The starting design is a 67-residue minibinder that lies against a DUF4440 domain-containing protein from Algoriphagus, held mainly by a strand and a helix.

Target sequence: MKQCIRNLILGFTLLLGIATQQSNAQLSEEQYKVLSSMYDGTSVELFEYTIEAKLWSKFLNSKDLDFYKIATCYFFDDDFMIASQEVEAKLWGARSKRLEKKKLPDAIELIESYELASVRITEPVIVGKYAFVFQEAEDNQFLFILIKEDNIWSWQCYLQLYQEPFVDPSIR

Starting binder sequence: MDLEDVYYTAVFRGDPDPDDPDHTSAYVFYFDEDGDLLEETEVSVPAGLPPAAPAALISEYVFRFER

Predicted complex (target, then binder):
């Protein structure tokens, strides 16, 4: 009797472990719609894996940037501030995922090498009608924000970060 | 405004130009290193311009990247 209970618990635990590993390897259909809208009509050499959300946390934690306040004024939508806060809460779950060429616009070329790709992105974070995509392009960093209206994604704004030229030489 | 004081640039999609349907406005906000707003301006860009182009394409239309 007790041995049968142990075997059931072990079997149940293994099944849960296997199921959770198989369920989250790919971007959703909606995330591909965001990317298709973002890159429609654009030829891009894109890294074949999404990058991890660590780049997001550094950007989103900046106290000196009033971008989200200005964006709220332009959208006239208090839900944007809630959406931006939920994006930060989701940073923990974002893992690198392989992009599928067949689900992307034809003009996008997927590049195997991290260093040789001219563009790298995070997976889209979708909160309500808003989508957030972080993009590295050459030495520039962008946060793109898209909105879904009438069942169609379209870009609304982006924030470009300049690389700061004054880095203390002694730190290198 | 001195361009060398700009550390961050935000670009927002504006409204279509009622006199030229092939163009729309874009609102550009320039911030210093502390995140304080230096200046805002409005520029005209092609209405179909996708946001996915790296800074080079979008900067060409807002005339800031290629200096």
């Amino acid at each position: 009797m007790k041995q049968c209970i142990r075997n059931l618990i072990l079997g149940f635990t293994l099944l849960l472990g296997i199921a959770t590993q198989q369920s989250n390897a790919q971007l959703s259909e909606e995330q591909y719609k965001v990317l298709s809208s973002m890159y429609d009509g654009t030829s891009v050499e894109l890294f074949e894996y999404t990058i991890e959300a660590k780049l997001w946390s550094k950007f989103l934690n900046s106290k000196d940037l009033d971008f989200y306040k200005i964006a709220t004024c332009y959208f006239f939508d208090d839900d944007f501030m809630i959406a931006s806060q939920e994006v930060e809460a989701k940073l923990w779950g974002a893992r690198s995922k392989r992009l599928e060429k067949k689900k992307l616009p034809d003009a996008i070329e997927l590049i195997e090498s991290y260093e040789l790709a001219s563009v790298r992105i995070t997976e889209p974070v979708i909160v309500g009608k808003y989508a957030f995509v972080f993009q590295e392009a050459e030495d520039n960093q962008f946060l793109f924000i898209l909105i879904k209206e009438d069942n169609i994604w379209s870009w609304q704004c982006y924030l470009q970060l300049y690389q700061e030229p004054f880095v203390d030489p002694s730190i290198r | 405004m001195d361009l060398e004081d700009v550390y961050y640039t935000a670009v927002f999609r504006g409204d279509p130009d009622p006199d030229d349907p092939d163009h729309t406005s874009a609102y550009v906000f320039y911030f210093d290193e502390d995140g304080d707003l230096l200046e805002e301006t409005e520029v005209s860009v092609p209405a179909g311009l996708p946001p996915a182009a790296p800074a080079a394409l979008i900067s060409e239309y807002v005339f800031r990247f290629e200096r």

The binder's first strand pairs with a target strand, with backbone hydrogen bonds running from Y7, T9, V11 and R13 to target Y162, Q160, Y158 and Q156. Binder A10, F12, Y27, F29 and F31 cover the target's surface between F67 and Y74, while the binder helix rests on target M38, Y39, F142, F144, W155 and Y158. All structures and binding effects here are model predictions, and experiments might disagree.

## Variant 1: F12E

Binder F12, in the first strand, sits among target F67, I70, A71, Y74 and C157. With glutamate there, the design is predicted to bind more weakly. The pose shifts and E12 keeps only the C157 contact, suggesting that a negative charge suits this largely nonpolar patch poorly.

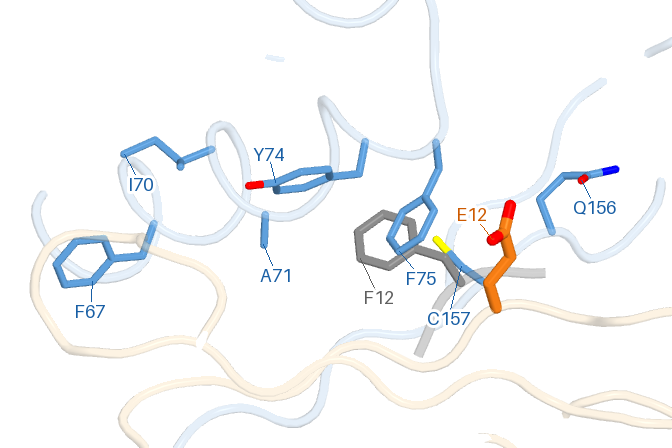
F12E near target F67, I70, A71, Y74 and C157, with the old side chain gray, the new one orange and target residues blue. Dashes in these pictures mark polar contacts in a single prediction; the description keeps to bonds found in a majority of the models.

## Variant 2: P50G

Binder P50, in the loop before the helix, only grazes target D40 and T42. The glycine variant is predicted to bind more tightly and becomes the parent. G50 forms a backbone hydrogen bond with D40, plausibly because removing proline frees the backbone and supplies an amide hydrogen. The pose also shifts: binder Y8, F12 and A55 gain target F67, F75 and F144, while binder Y8, Y27 and I58 leave target L65, Y74 and Y158.

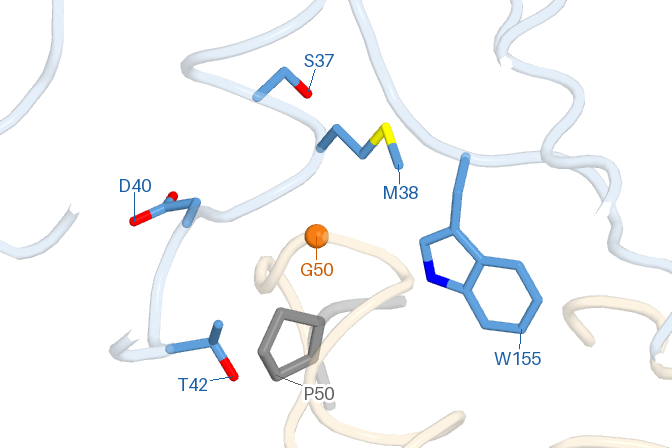
P50G beside target M38, D40 and T42.

## Variant 3: F12K

In the new parent, F12 touches target A71, T72, Y74, F75 and C157. Lysine leaves predicted binding about the same, and the parent stays. K12 touches only F75, so the ring's broader packing appears dispensable.

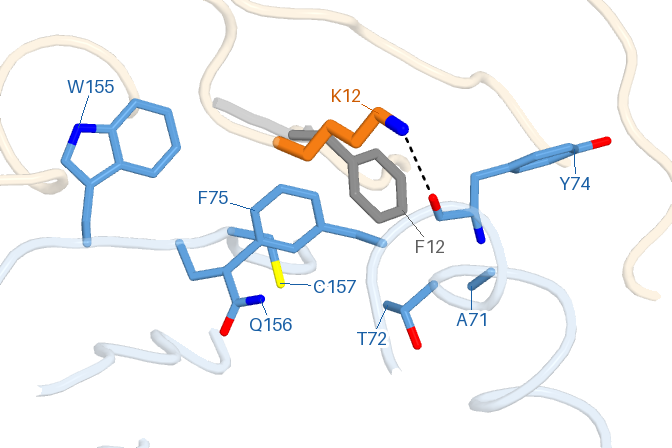
F12K among target A71, T72, Y74, F75 and C157.

## Variant 4: Y7H

Binder Y7 opens the first strand, lying against target L161 and pairing its backbone with Y162. The histidine variant is predicted to bind far more weakly. It cannot be placed reliably on the target, so its contacts are unknown. The smaller, more polar ring may support this end of the strand poorly.

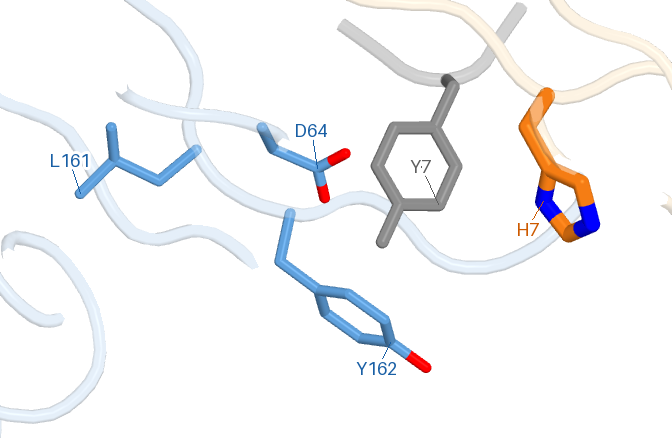
Y7H with target D64, L161 and Y162.

## Variant 5: R67K

R67, the binder's last residue, leans on target P169. Swapping in lysine makes little difference to predicted binding. K67 has no lasting contact and binder Y8 loses target F67, which suggests that neither contact is essential.

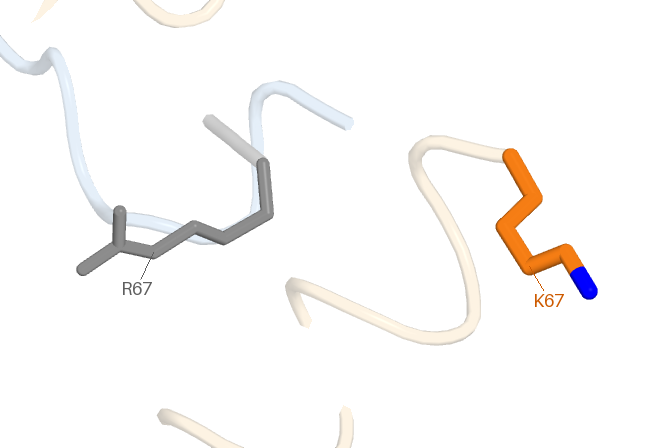
R67K, with the old binder overlaid on the new pose and no target residue near enough to draw.

## Variant 6: T9I

Binder T9 pairs its backbone with target Q160. With isoleucine, the design is predicted to bind more tightly, and the mutation is carried forward. I9 keeps that bond and adds contact with target Y162. Both residues are β-branched and suit a strand, but isoleucine probably offers the aromatic ring a better nonpolar surface.

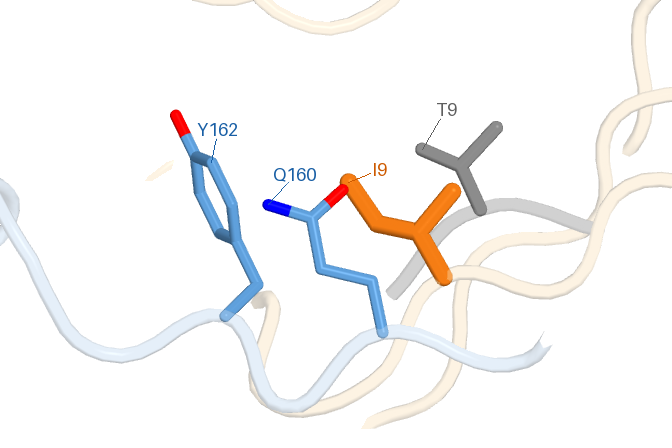
T9I beside target Q160 and Y162.

## Variant 7: L3F

L3, in the binder's N-terminal loop, brushes target Y162. Predicted binding is essentially unchanged with phenylalanine. F3 only skims target Y162 and Q163, probably burying little surface, although binder I9 gains packing against target Q160.

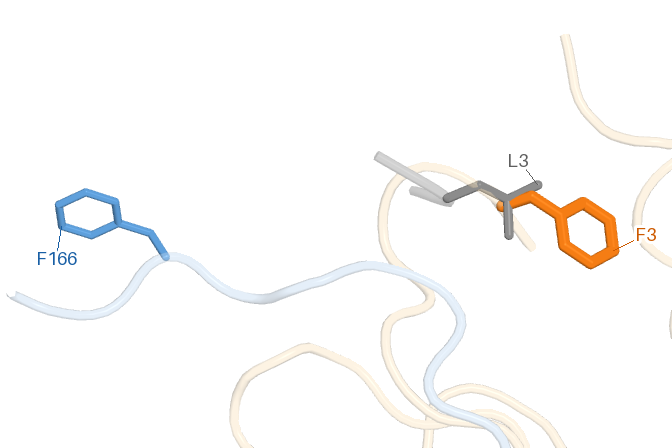
L3F near target F166.

## Variant 8: R13L

Binder R13, in the first strand, lies against target W155, hydrogen-bonds to its backbone and pairs with the backbone of Q156. The leucine variant is predicted to bind more weakly. L13 still touches W155 but loses both bonds, a cost apparently not repaid by new contacts from binder I9 and S59 to target Q160.

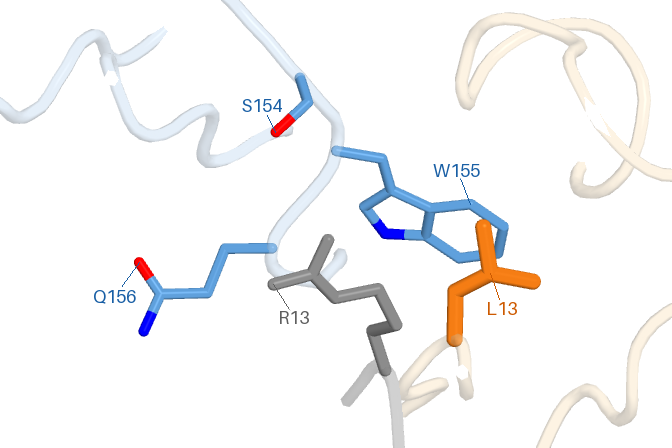
R13L with target S154, W155 and Q156.

## Variant 9: F12H

The parent's F12 contacts target F67, A71, F75, F76 and C157. With histidine, the design is predicted to bind about as tightly. H12 touches target T72, C73 and C157 and hydrogen-bonds to the T72 backbone, while binder S59 bonds to target Q160. These gains may offset the lost packing.

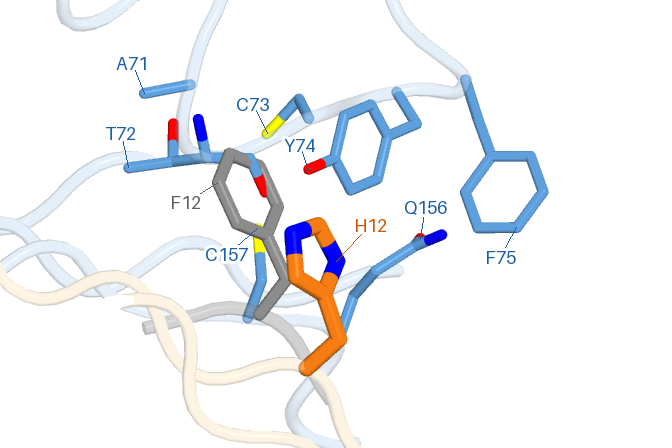
F12H among target A71, T72, C73, F75 and C157.

## Variant 10: R13M

Methionine replaces binder R13, which bonds to the backbones of target W155 and Q156. This variant is predicted to bind far more weakly. M13 retains only the W155 packing, so a long side chain alone seems insufficient. The contacts do not explain why it fares worse than leucine.

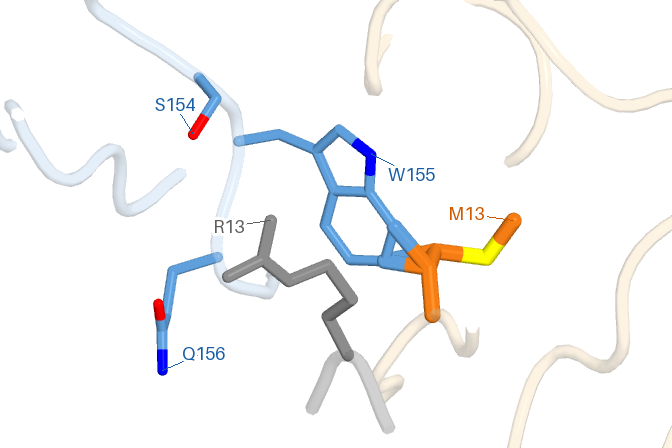
R13M with target S154, W155 and Q156.

## Variant 11: G50D

Binder G50 shares a backbone hydrogen bond with target D40. Aspartate brings no clear change in predicted binding, so glycine stays. D50 bonds to target T42 instead, and binder P51 loses target M38. One polar link to this loop may substitute for another.

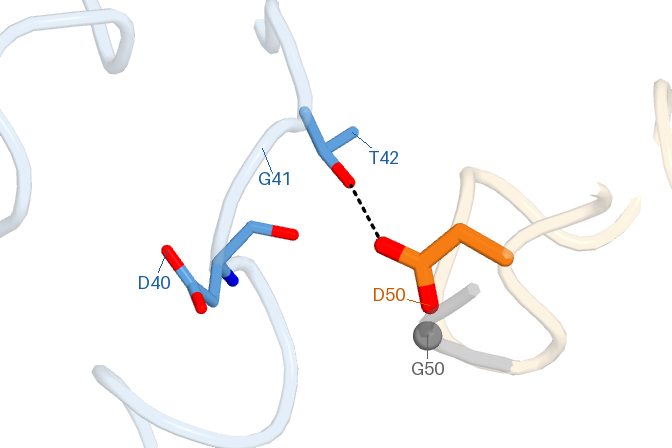
G50D near target D40, G41 and T42, with the old binder overlaid on the new pose.

## Variant 12: R13K

Lysine takes the place of binder R13 against target W155 and Q156. Predicted binding holds steady, and the parent keeps arginine. K13 preserves the packing and both hydrogen bonds, suggesting that a long chain with a positive, hydrogen-donating tip is what counts.

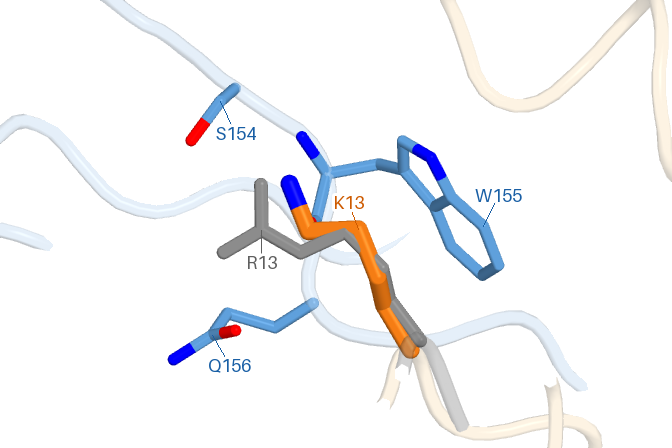
R13K with target S154, W155 and Q156.

## Variant 13: P54V

P54, in the binder helix, rests on target W155. The valine variant is predicted to bind more tightly and becomes the parent. V54 keeps that contact, while binder R13 gains a salt bridge with target E149, and binder P51 and A53 reach target L146 and G41. Replacing the rigid proline may let the helix and neighboring strand settle more closely.

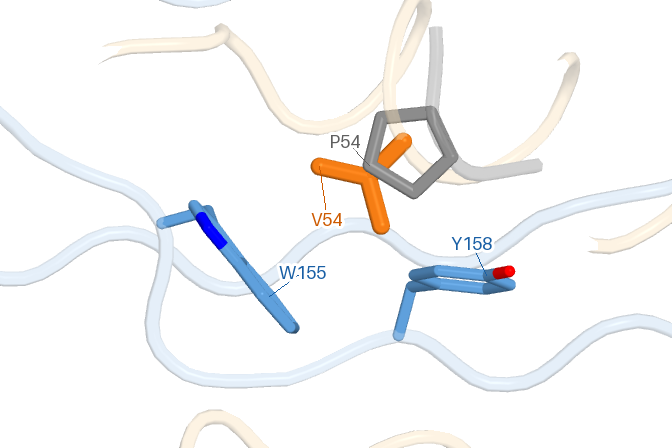
P54V beside target W155 and Y158.

## Variant 14: R13F

Binder R13 now has the salt bridge to target E149 and hydrogen bonds to S154, W155 and Q156. With phenylalanine, the design is predicted to bind more weakly. F13 keeps the packing and the Q156 backbone pairing, so losing the other polar links is the likely cause. Binder A55 also leaves target F142.

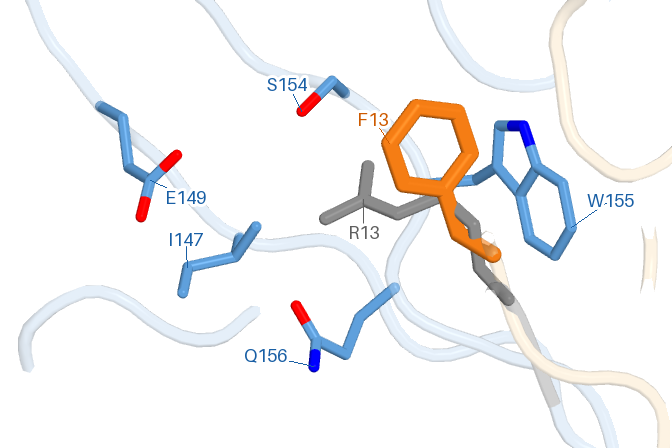
R13F with target E149, S154, W155 and Q156.

## Variant 15: E4M

E4, in the binder's N-terminal loop, makes glancing contact with target F166. Methionine leaves predicted binding where it was. Binder M4, V6 and Y7 all gain contacts with target Q163, but these peripheral additions seem to contribute little.

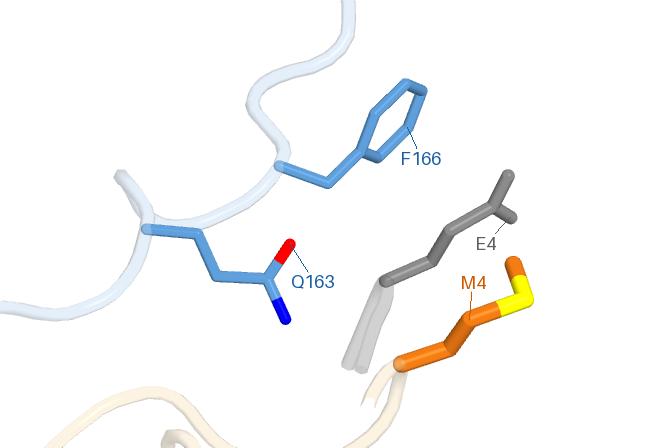
E4M near target Q163 and F166.

## Variant 16: P51F

P51, at the start of the binder helix, nestles among target M38, F144, L146 and W155. The phenylalanine variant is predicted to bind more weakly. F51 adds target I145, C157 and Y158 and a backbone bond to M38, but binder G50, A53 and Y8 lose target D40, G41 and F67. Despite further gains at target D66 and I70, the bulky ring probably disturbs how the helix sits.

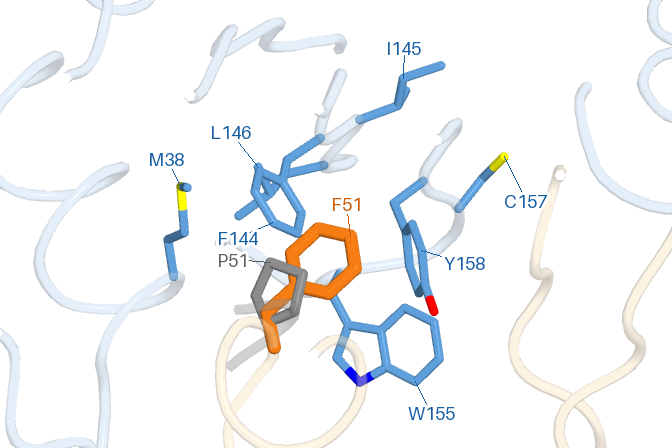
P51F among target M38, F144, L146, W155 and Y158.

## Variant 17: L3I

Binder L3 has no consistent target contact in this parent. The isoleucine variant is predicted to bind much as the parent does. I3 reaches target Y162, but a contact from a presumably mobile tail may be worth little.

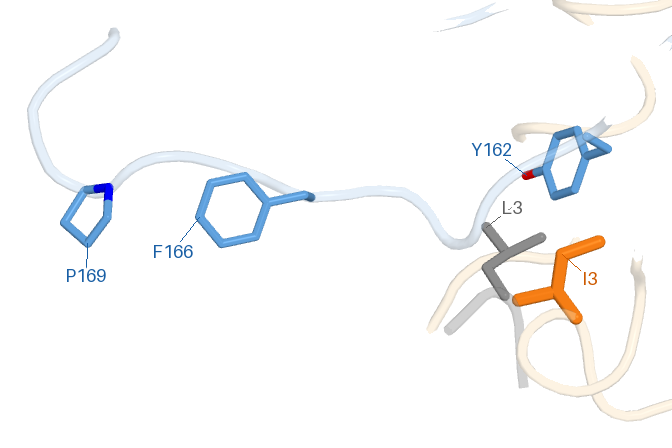
L3I near target Y162, F166 and P169.

## Variant 18: F12Y

Binder F12 lies against target A71, F75, F76 and C157. Tyrosine has no appreciable effect on predicted binding. Y12 touches target C73 and C157 and hydrogen-bonds to the K69 backbone, while binder Y8 and F31 lose target F67. The exchange appears roughly even.

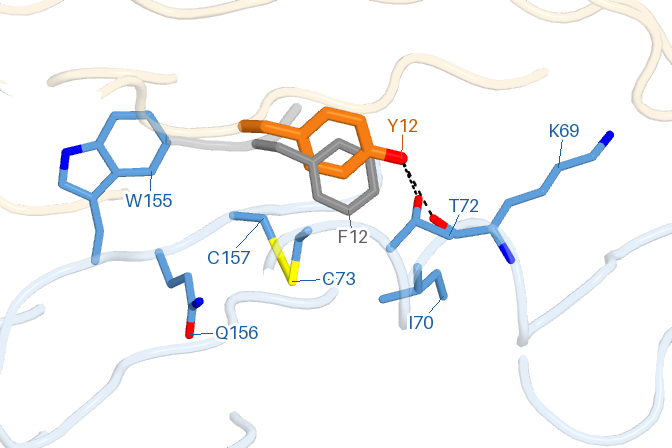
F12Y among target K69, T72, C73 and C157.

## The final design

The best design carries P50G, T9I and P54V. It is predicted to bind far more tightly than the starting design, and its interface is modelled with confidence.

Final binder sequence: MDLEDVYYIAVFRGDPDPDDPDHTSAYVFYFDEDGDLLEETEVSVPAGLGPAAVAALISEYVFRFER

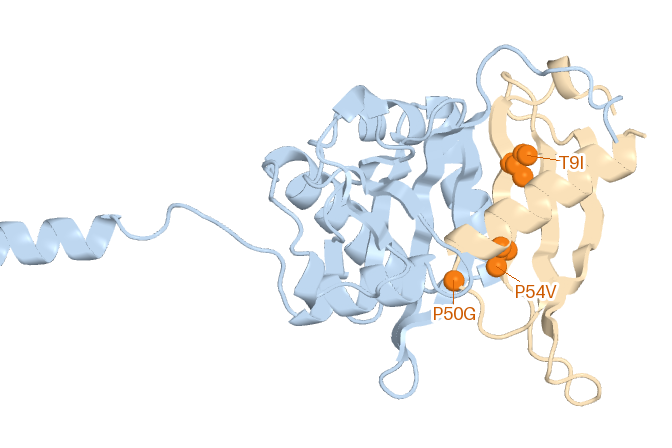
The final complex, with the target pale blue, the binder pale orange and side chains that differ from the start as orange spheres.

## What this target wants

The predictions favor a binder strand whose positions 7, 9, 11 and 13 pair with the target backbone from Y162 to Q156. Along it, they prefer tyrosine to histidine at 7, and nonpolar isoleucine to threonine at 9, beside target Y162. Binder position 13 calls for arginine or lysine, which can both lie along target W155 and hydrogen-bond to it.

The binder helix supplies the other main contact. Here the predictions favor a residue at 50 that can hydrogen-bond to the target's D40–T42 loop, compact proline at 51, and valine over proline at 54, against target W155.

Binder position 12 accepts phenylalanine, tyrosine, histidine or lysine, and the mutations tried at 3, 4 and 67 leave predicted binding about level. The predictions argue against a negative charge at 12, a purely hydrophobic side chain at 13, and a bulky ring at 51, even when that ring touches more of the target.